# Shaping a helical minibinder against a GntR-type protein

A single histidine sits in the binding site of this target, among helices that also offer glutamates, a cluster of arginines and a stretch of nonpolar side chains. The target is an HTH GntR-type domain-containing protein from Vagococcus, possibly just one domain of it, and its partner is a 90-residue minibinder. Every structure and outcome here comes from a computer model, and none from an experiment.

Target sequence: MRKKRVEERVYDYLKSQIDSGVIGENTKIIEADVAEALSISRSPVRGALKLLADEGYLKLAPYKGAVVESRQMTKTTYVEQLHVFELLLIQYLFQVESKGLELDYLKLAYALADLEKALKSKKGSKAKELQLIFFKELLVAQKNDYYKSLLVTILKALLKADFPELIEMRENSNLFYYHMKQMVKYLQEQKFPQGRREIRILVNSLTLAVIDQQELGATKKYEM

Starting binder: MRDPRMFRLALRRLATEYGDLDSPPDVDPDEAVAPLQAAFDRATTSAEAIAVVEDEYHTLVNPELKAEFRRRYRRILRIFGYDPDEVAKI

A model of the two together, with the target as the first chain:
Amino acid sequence: MRKKRVEERVYDYLKSQIDSGVIGENTKIIEADVAEALSISRSPVRGALKLLADEGYLKLAPYKGAVVESRQMTKTTYVEQLHVFELLLIQYLFQVESKGLELDYLKLAYALADLEKALKSKKGSKAKELQLIFFKELLVAQKNDYYKSLLVTILKALLKADFPELIEMRENSNLFYYHMKQMVKYLQEQKFPQGRREIRILVNSLTLAVIDQQELGATKKYEM
Amino acid sequence: MRDPRMFRLALRRLATEYGDLDSPPDVDPDEAVAPLQAAFDRATTSAEAIAVVEDEYHTLVNPELKAEFRRRYRRILRIFGYDPDEVAKI
């Protein structure tokens, strides 16, 4: 939208509020309230609401308003949450290493074996459940329950993402399984830097898949 | 995709991936990647991030990785609205 700087600012503001959850699903946005909050006229607000509706973030409603649509994660928020997931997981592994915390490698191996079976049987819903079970077992040494719950919450959100690029990747390569298996192997060998690298490679591959909209050549090779 | 923040992130992820792939197995991966991450942390504009990526290209040793890196870098430029023939030095 060329030369609609006020409307563009309103669009960015509302989109940010919707993306962050400050304006939740099924919440009514009233044109006049937004105009008052931003100290602007209603016209650019109406324009911004129409743009957001055209993009599927909300649905225009009678009487000068809109309702936020129930929505799946956007690519931007997926990439942002993936980054936070990486930071928290990497830091956890630094603590395991520096404090000499013990992981139960036998339980991790069983969780990976169950996951492998579900992936080979193409039981997608079961595979997502088993990924969470594996991850909760990995986090067993984390005594900060909020830290652990935050990581689990982010992983659940990431697993719900259904972008075509991710669906294709999941069907053609077992990227999560391969890198988690390699990571566990390195951790058991006390090679923590190599274990953390597996997480970085997984996150890089997922981020580029979502941004590049093309299958990464290297990730095609990770079939079981 | 005209988002400069996403553009710089894509360049960072690409350079980091190929730095990891080209790194010798006996080098600590955290130490090997740290200078590249610091360079991207300092790169606050798209032009600065492009410079960091192109510097990384010249440090890669494996010719197959260099060729693949160059192809994917130029594709990312196009995705984000740049003409690689005008912008890329590689």

Each round makes one or two substitutions in the binder and is judged against the parent sequence, the most favorable design up to that point.

## 1. S23->V and K89->G

What happens when the binder takes S23->V and K89->G, both in loops?

The pair is predicted to be helpful, and the result becomes the parent sequence. Neither position holds a lasting contact with the target, before or after. Elsewhere, binder D20 gains a backbone hydrogen bond to target R197, while binder T16 and V33 leave target R200. The benefit may be indirect, and it cannot be assigned to either substitution.

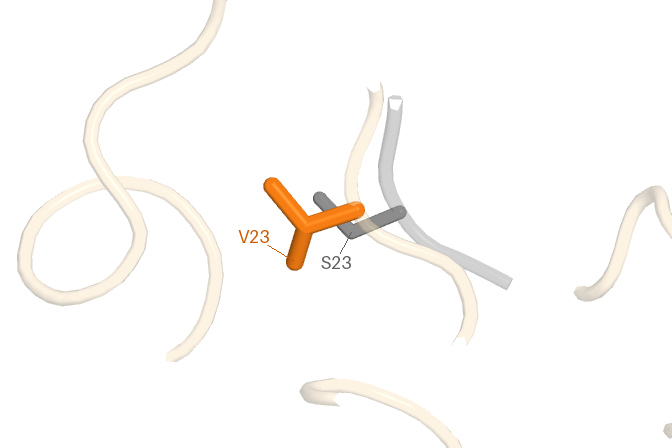
S23->V, with the old side chain in gray and the new in orange; target residues, blue in these close-ups, are too distant to appear here. These views use one predicted model apiece and draw its polar contacts as dashes; the text goes by what most predictions agree on, which may be fewer bonds.

## 2. P29->N

How does the binder fare with P29->N in helix 2?

It is less likely to bind, by the model, so the parent sequence stays. The proline rests against target P193, Q194 and R197, whereas asparagine keeps only R197. Proline's compact, rigid ring probably fits this surface better than a flexible polar amide.

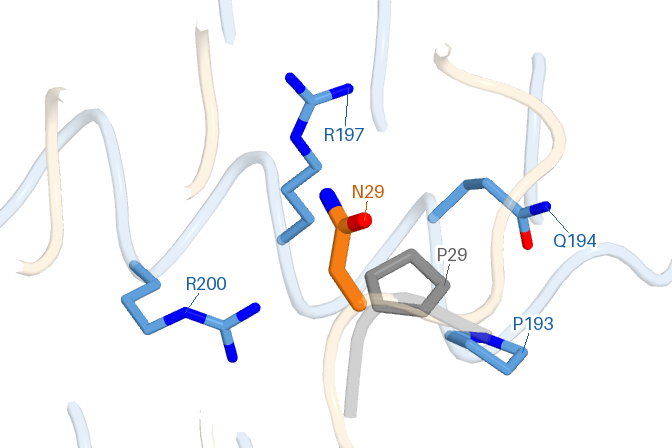
P29->N beside target P193, Q194, R197 and R200.

## 3. E86->K

What does E86->K, a charge reversal in a binder loop, do?

It is predicted to be harmless but brings no gain, and is not kept. Neither the glutamate nor the lysine engages the target consistently, which probably explains why the charge matters so little.

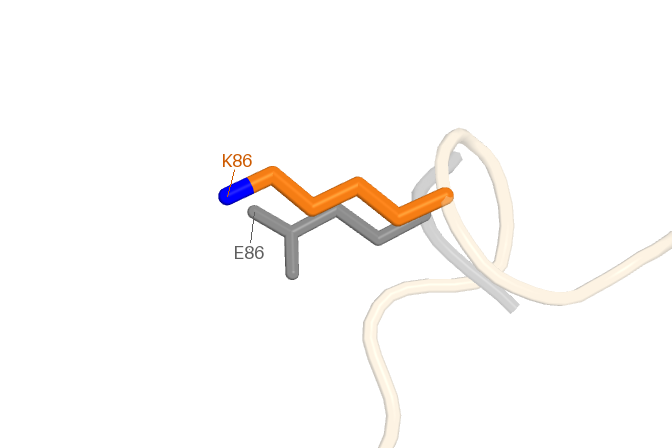
E86->K on the binder, with no target residue near enough to draw.

## 4. R13->I

What follows from R13->I in binder helix 1?

The substitution is computed to be strongly unfavorable and is discarded. The arginine forms a salt bridge with target E86, hydrogen-bonds to H83 and N204, and lies along N204, T207 and L208. Isoleucine preserves the packing but none of the polar bonds, and binder E17 also loses target N204 and S205. Packing alone appears insufficient at a spot that offers a negative charge and hydrogen-bond partners.

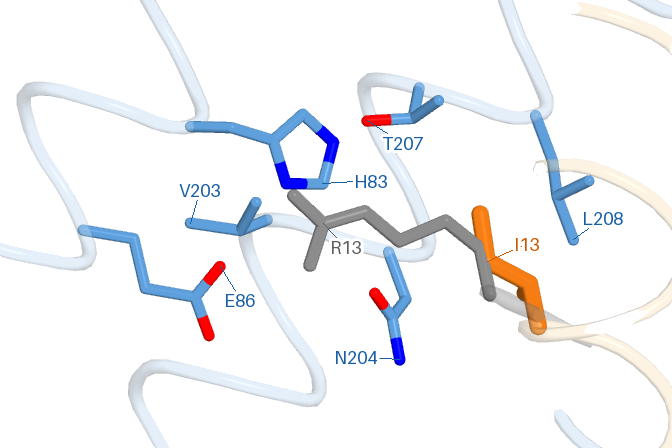
R13->I among target H83, E86, N204, T207 and L208.

## 5. R13->Y

And how does R13->Y fare at the same position?

It is predicted to be harmful, though less so than isoleucine, and the arginine stays. Tyrosine hydrogen-bonds to target H83 and E86 and leans on V203, N204 and T207. The salt bridge is gone, along with the contact to L208 and the hydrogen bond to N204. A neutral hydroxyl seems to replace only part of what a charged tip provides.

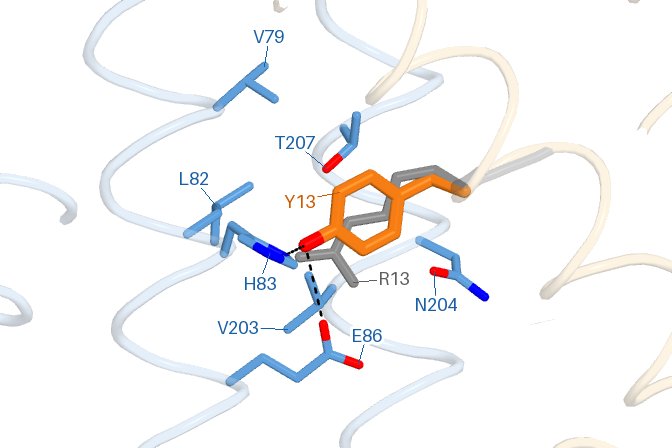
R13->Y near target H83, E86, V203, N204 and T207, with the old binder overlaid on the new pose.

## 6. M6->D and R75->K

What is the effect of M6->D in binder helix 1 together with R75->K in helix 4?

The model makes this design less likely to bind, and it is set aside. Methionine covers target V79 and I211, a nonpolar patch ill suited to aspartate, which only grazes I211. Binder L9 and A10 lose that patch too. Meanwhile, lysine at 75 touches target Q214 and gives up the arginine's salt bridges to D212 and E215. Either loss could account for the result.

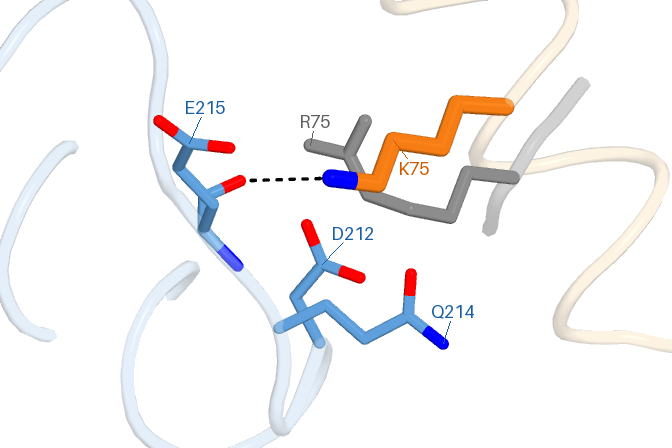
R75->K near target D212, Q214 and E215.

## 7. L14->K and R71->E

How do L14->K in binder helix 1 and R71->E in helix 4 play out?

Together they are computed to be unfavorable, and neither is kept. Lysine retains the leucine's contact with target L208 and adds a salt bridge to E215, but position 71 loses its own bridge to E215 and disengages. Binder E17 also parts from target N204 and S205, and binder D20 from I201. Moving the salt bridge may not make up for this loosening along helix 1.

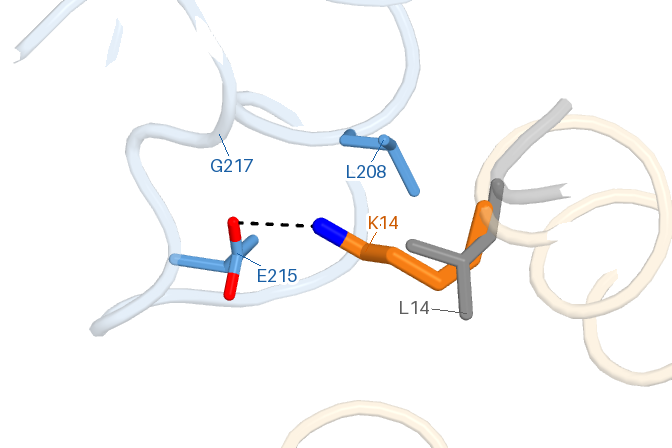
L14->K near target L208, E215 and G217.

## 8. D20->G

What comes of D20->G in binder helix 1?

This is predicted to be very harmful, so the aspartate remains. It forms a salt bridge with target R200 and nestles against R197 and I201, while glycine keeps only the backbone hydrogen bond to R197. The binder shifts, and its P29 and D30 lose target Q194 and P193, respectively. The acidic side chain probably helps hold the binder in register against the arginine cluster.

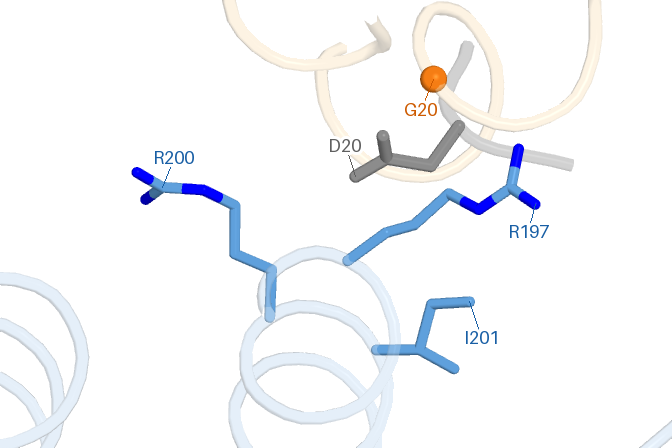
D20->G facing target R197, R200 and I201.

## 9. R13->K and L21->V

Where do R13->K and L21->V, both in binder helix 1, leave the design?

They leave it about as likely to bind, by the model, and the parent sequence is unchanged. Lysine keeps the salt bridge to target E86 and the packing with N204 and T207, but drops the hydrogen bonds and L208. Position 21 trades a light touch on target R197 and I201 for one on Y222. Set beside isoleucine and tyrosine, this suggests that positive charge matters most at 13, although the second substitution clouds the comparison.

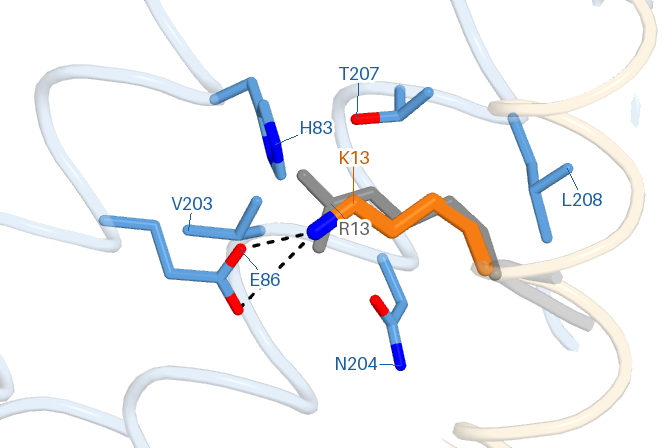
R13->K among target H83, E86, N204, T207 and L208.

## 10. M6->Q and D28->K

What results from M6->Q in binder helix 1 with D28->K in a loop?

The combination is predicted to be harmful and is dropped. Glutamine loses the methionine's hold on target V79 and merely brushes I211. Position 28 moves from target P193 to F94, and the binder adopts a different pose. Both polar replacements for M6 thus give up the nonpolar patch, but neither is tested alone.

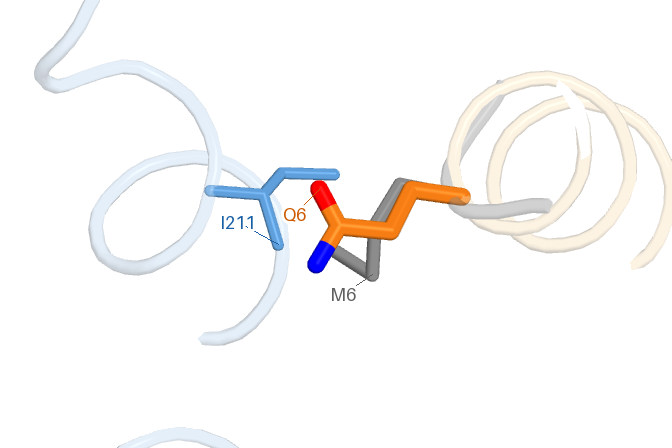
M6->Q near target I211, with the old binder superimposed on the new pose.

## 11. E17->D

How does the model respond to E17->D in binder helix 1?

The change is computed to be neutral and is not carried forward. The shorter aspartate still touches target N204 but loses the hydrogen bond to S205, while binder T16 gains one to N204. Either the bond to S205 is worth little or the new one offsets it.

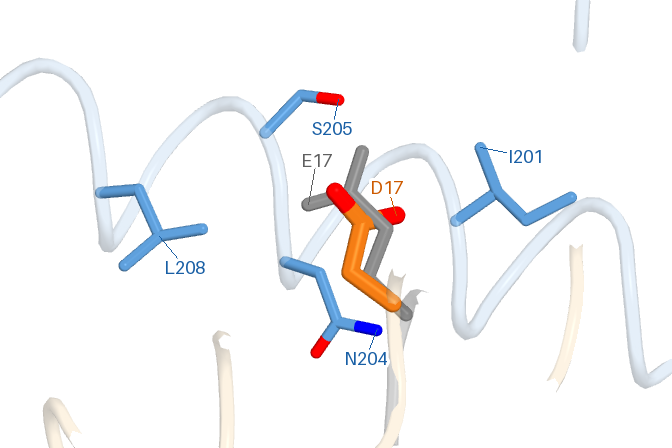
E17->D near target I201, N204, S205 and L208.

## 12. L9->I and T16->V

What do L9->I and T16->V in binder helix 1 amount to?

The pair is computed to be favorable and enters the parent sequence. Isoleucine meets target V79 as leucine does, and valine, like threonine, only skims R200 and N204. Farther off, binder E68 settles against target G217 and A218, hydrogen-bonding to the A218 backbone, while binder R75 loses its salt bridge to D212. The contacts at the substituted positions do not explain the gain.

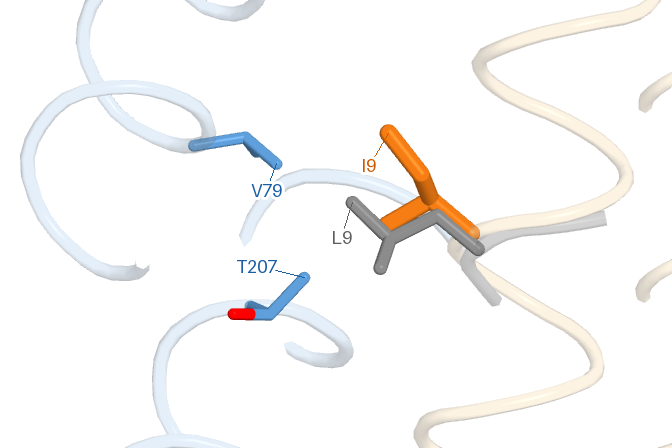
L9->I near target V79 and T207.

## 13. D30->M and R75->H

What happens with D30->M in binder helix 2 and R75->H in helix 4?

Binding becomes less likely, by the model, and both are left behind. Methionine spreads across target I90, P193, R196 and R200 but cannot form the aspartate's salt bridges to those arginines. Histidine keeps the hydrogen bond to the backbone of target D212, bonds further to that residue and touches Q214. Binder E68 loses target G217 and A218. The added packing may be a poor exchange for charge pairing, though D30->M is not isolated.

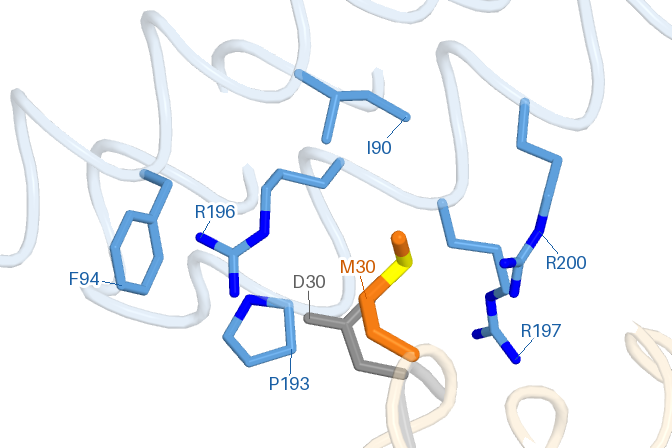
D30->M among target I90, P193, R196 and R200.

## 14. E17->L

What does E17->L do in binder helix 1?

It is predicted to be very helpful, and this design becomes the parent sequence. Glutamate touches target N204 and hydrogen-bonds to S205. Leucine gives up that bond, keeps N204 and fits among I201, L208 and L216. Binder R72 also reaches target L208, although binder I9 leaves V79. The surroundings of position 17 are largely nonpolar, so leucine probably buries surface that neither acidic residue uses well.

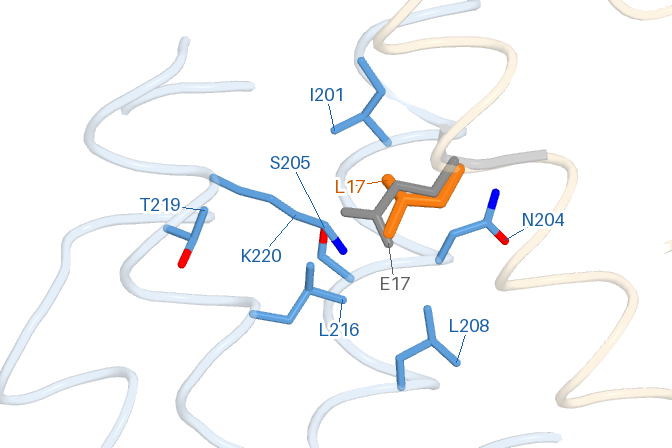
E17->L among target I201, N204, S205, L208 and L216.

## 15. D20->W and I76->R

How does the binder fare with D20->W in helix 1 and I76->R in helix 4?

It is far less likely to bind, by the model, so the parent sequence stands. Tryptophan lies against target R200 and I201 and keeps the backbone bond to R197, but loses the salt bridge to R200. Arginine at 76, where isoleucine hardly reaches the target, presses against L208 and D212 and forms salt bridges with D212 and E215. Binder M6, D30 and R72 lose target T76, P193 and L208, respectively. As with glycine, the missing charge at 20 is a plausible cause, but the new arginine may contribute.

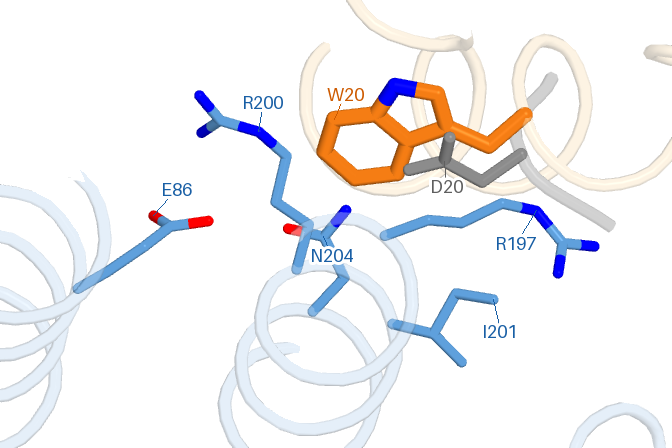
D20->W near target R197, R200 and I201.

## 16. P29->E and I79->L

What is the outcome of P29->E in binder helix 2 with I79->L in helix 4?

The two are computed to be strongly unfavorable and are not kept. Glutamate retains target P193, Q194 and R197, adding a salt bridge to R197 and a backbone hydrogen bond to R200. Leucine touches target D212 as isoleucine does, and binder D28 loses P193. These contacts do not explain so large a drop. Since asparagine is also unfavorable at 29, proline's rigidity may matter, but I79->L cannot be ruled out.

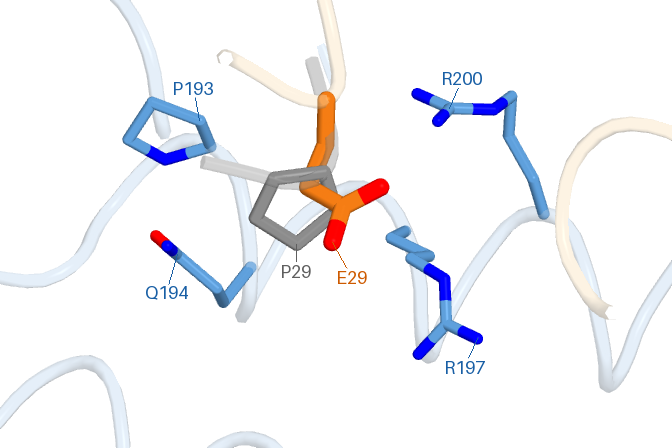
P29->E beside target P193, Q194, R197 and R200.

## 17. L17->I

What difference does L17->I make in binder helix 1?

It is predicted to be harmful, and leucine stays. Isoleucine keeps target N204 and L208 but loses I201 and L216, even as binder I9 regains V79. The two side chains are isomers, so shape is the likely reason: isoleucine branches next to the backbone, whereas leucine branches farther out and spans the patch.

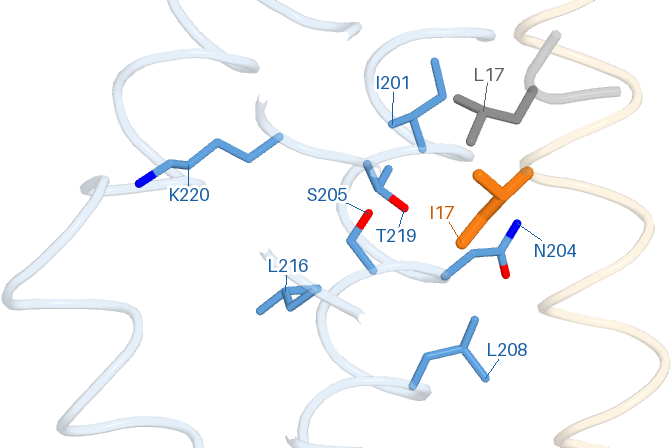
L17->I among target I201, N204, L208 and L216.

## The resulting design

The best design overall comes from round 14 and carries L9->I, T16->V, E17->L, S23->V and K89->G. It is much more likely to bind than the starting design, by the model, and its interface is predicted with confidence.

Final binder: MRDPRMFRIALRRLAVLYGDLDVPPDVDPDEAVAPLQAAFDRATTSAEAIAVVEDEYHTLVNPELKAEFRRRYRRILRIFGYDPDEVAGI

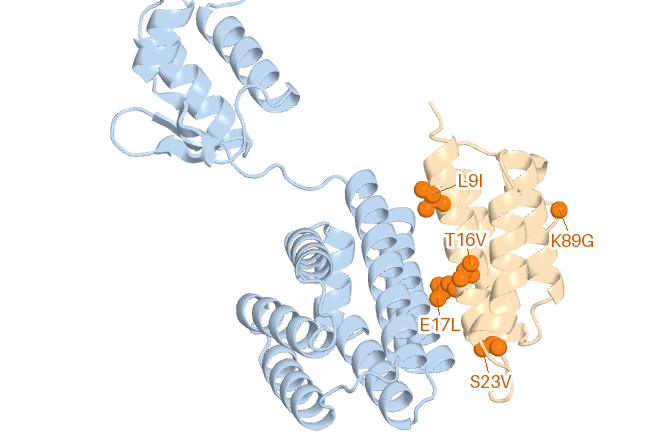
The whole final complex, with the target in pale blue, the binder in pale orange and the side chains that differ from the start as orange spheres.

## What this target wants

The predictions favor a binder whose first helix matches alternating charged and nonpolar patches. Position 13 needs a long, positive side chain facing target E86: arginine, which also reaches H83 and N204, or possibly lysine. Position 17 does best with leucine amid target I201, L208 and L216. Position 20 favors aspartate against target R200, and position 29 favors proline beside P193, Q194 and R197.

With less certainty, because the evidence comes from paired substitutions, the predictions also favor methionine at 6 over target V79 and I211, and aspartate at 30 against R196 and R200. In the final model, binder R5 pairs with target E80, while helix 4 adds support around L208, I211 and D212.

The changes to avoid are removing the charge at 13 or 20, replacing the proline at 29, and swapping leucine at 17 for an acid or for isoleucine. Polar residues at 6 are probably unwelcome too. Extra salt bridges are no guarantee, since several designs that gain them are still predicted to bind less well.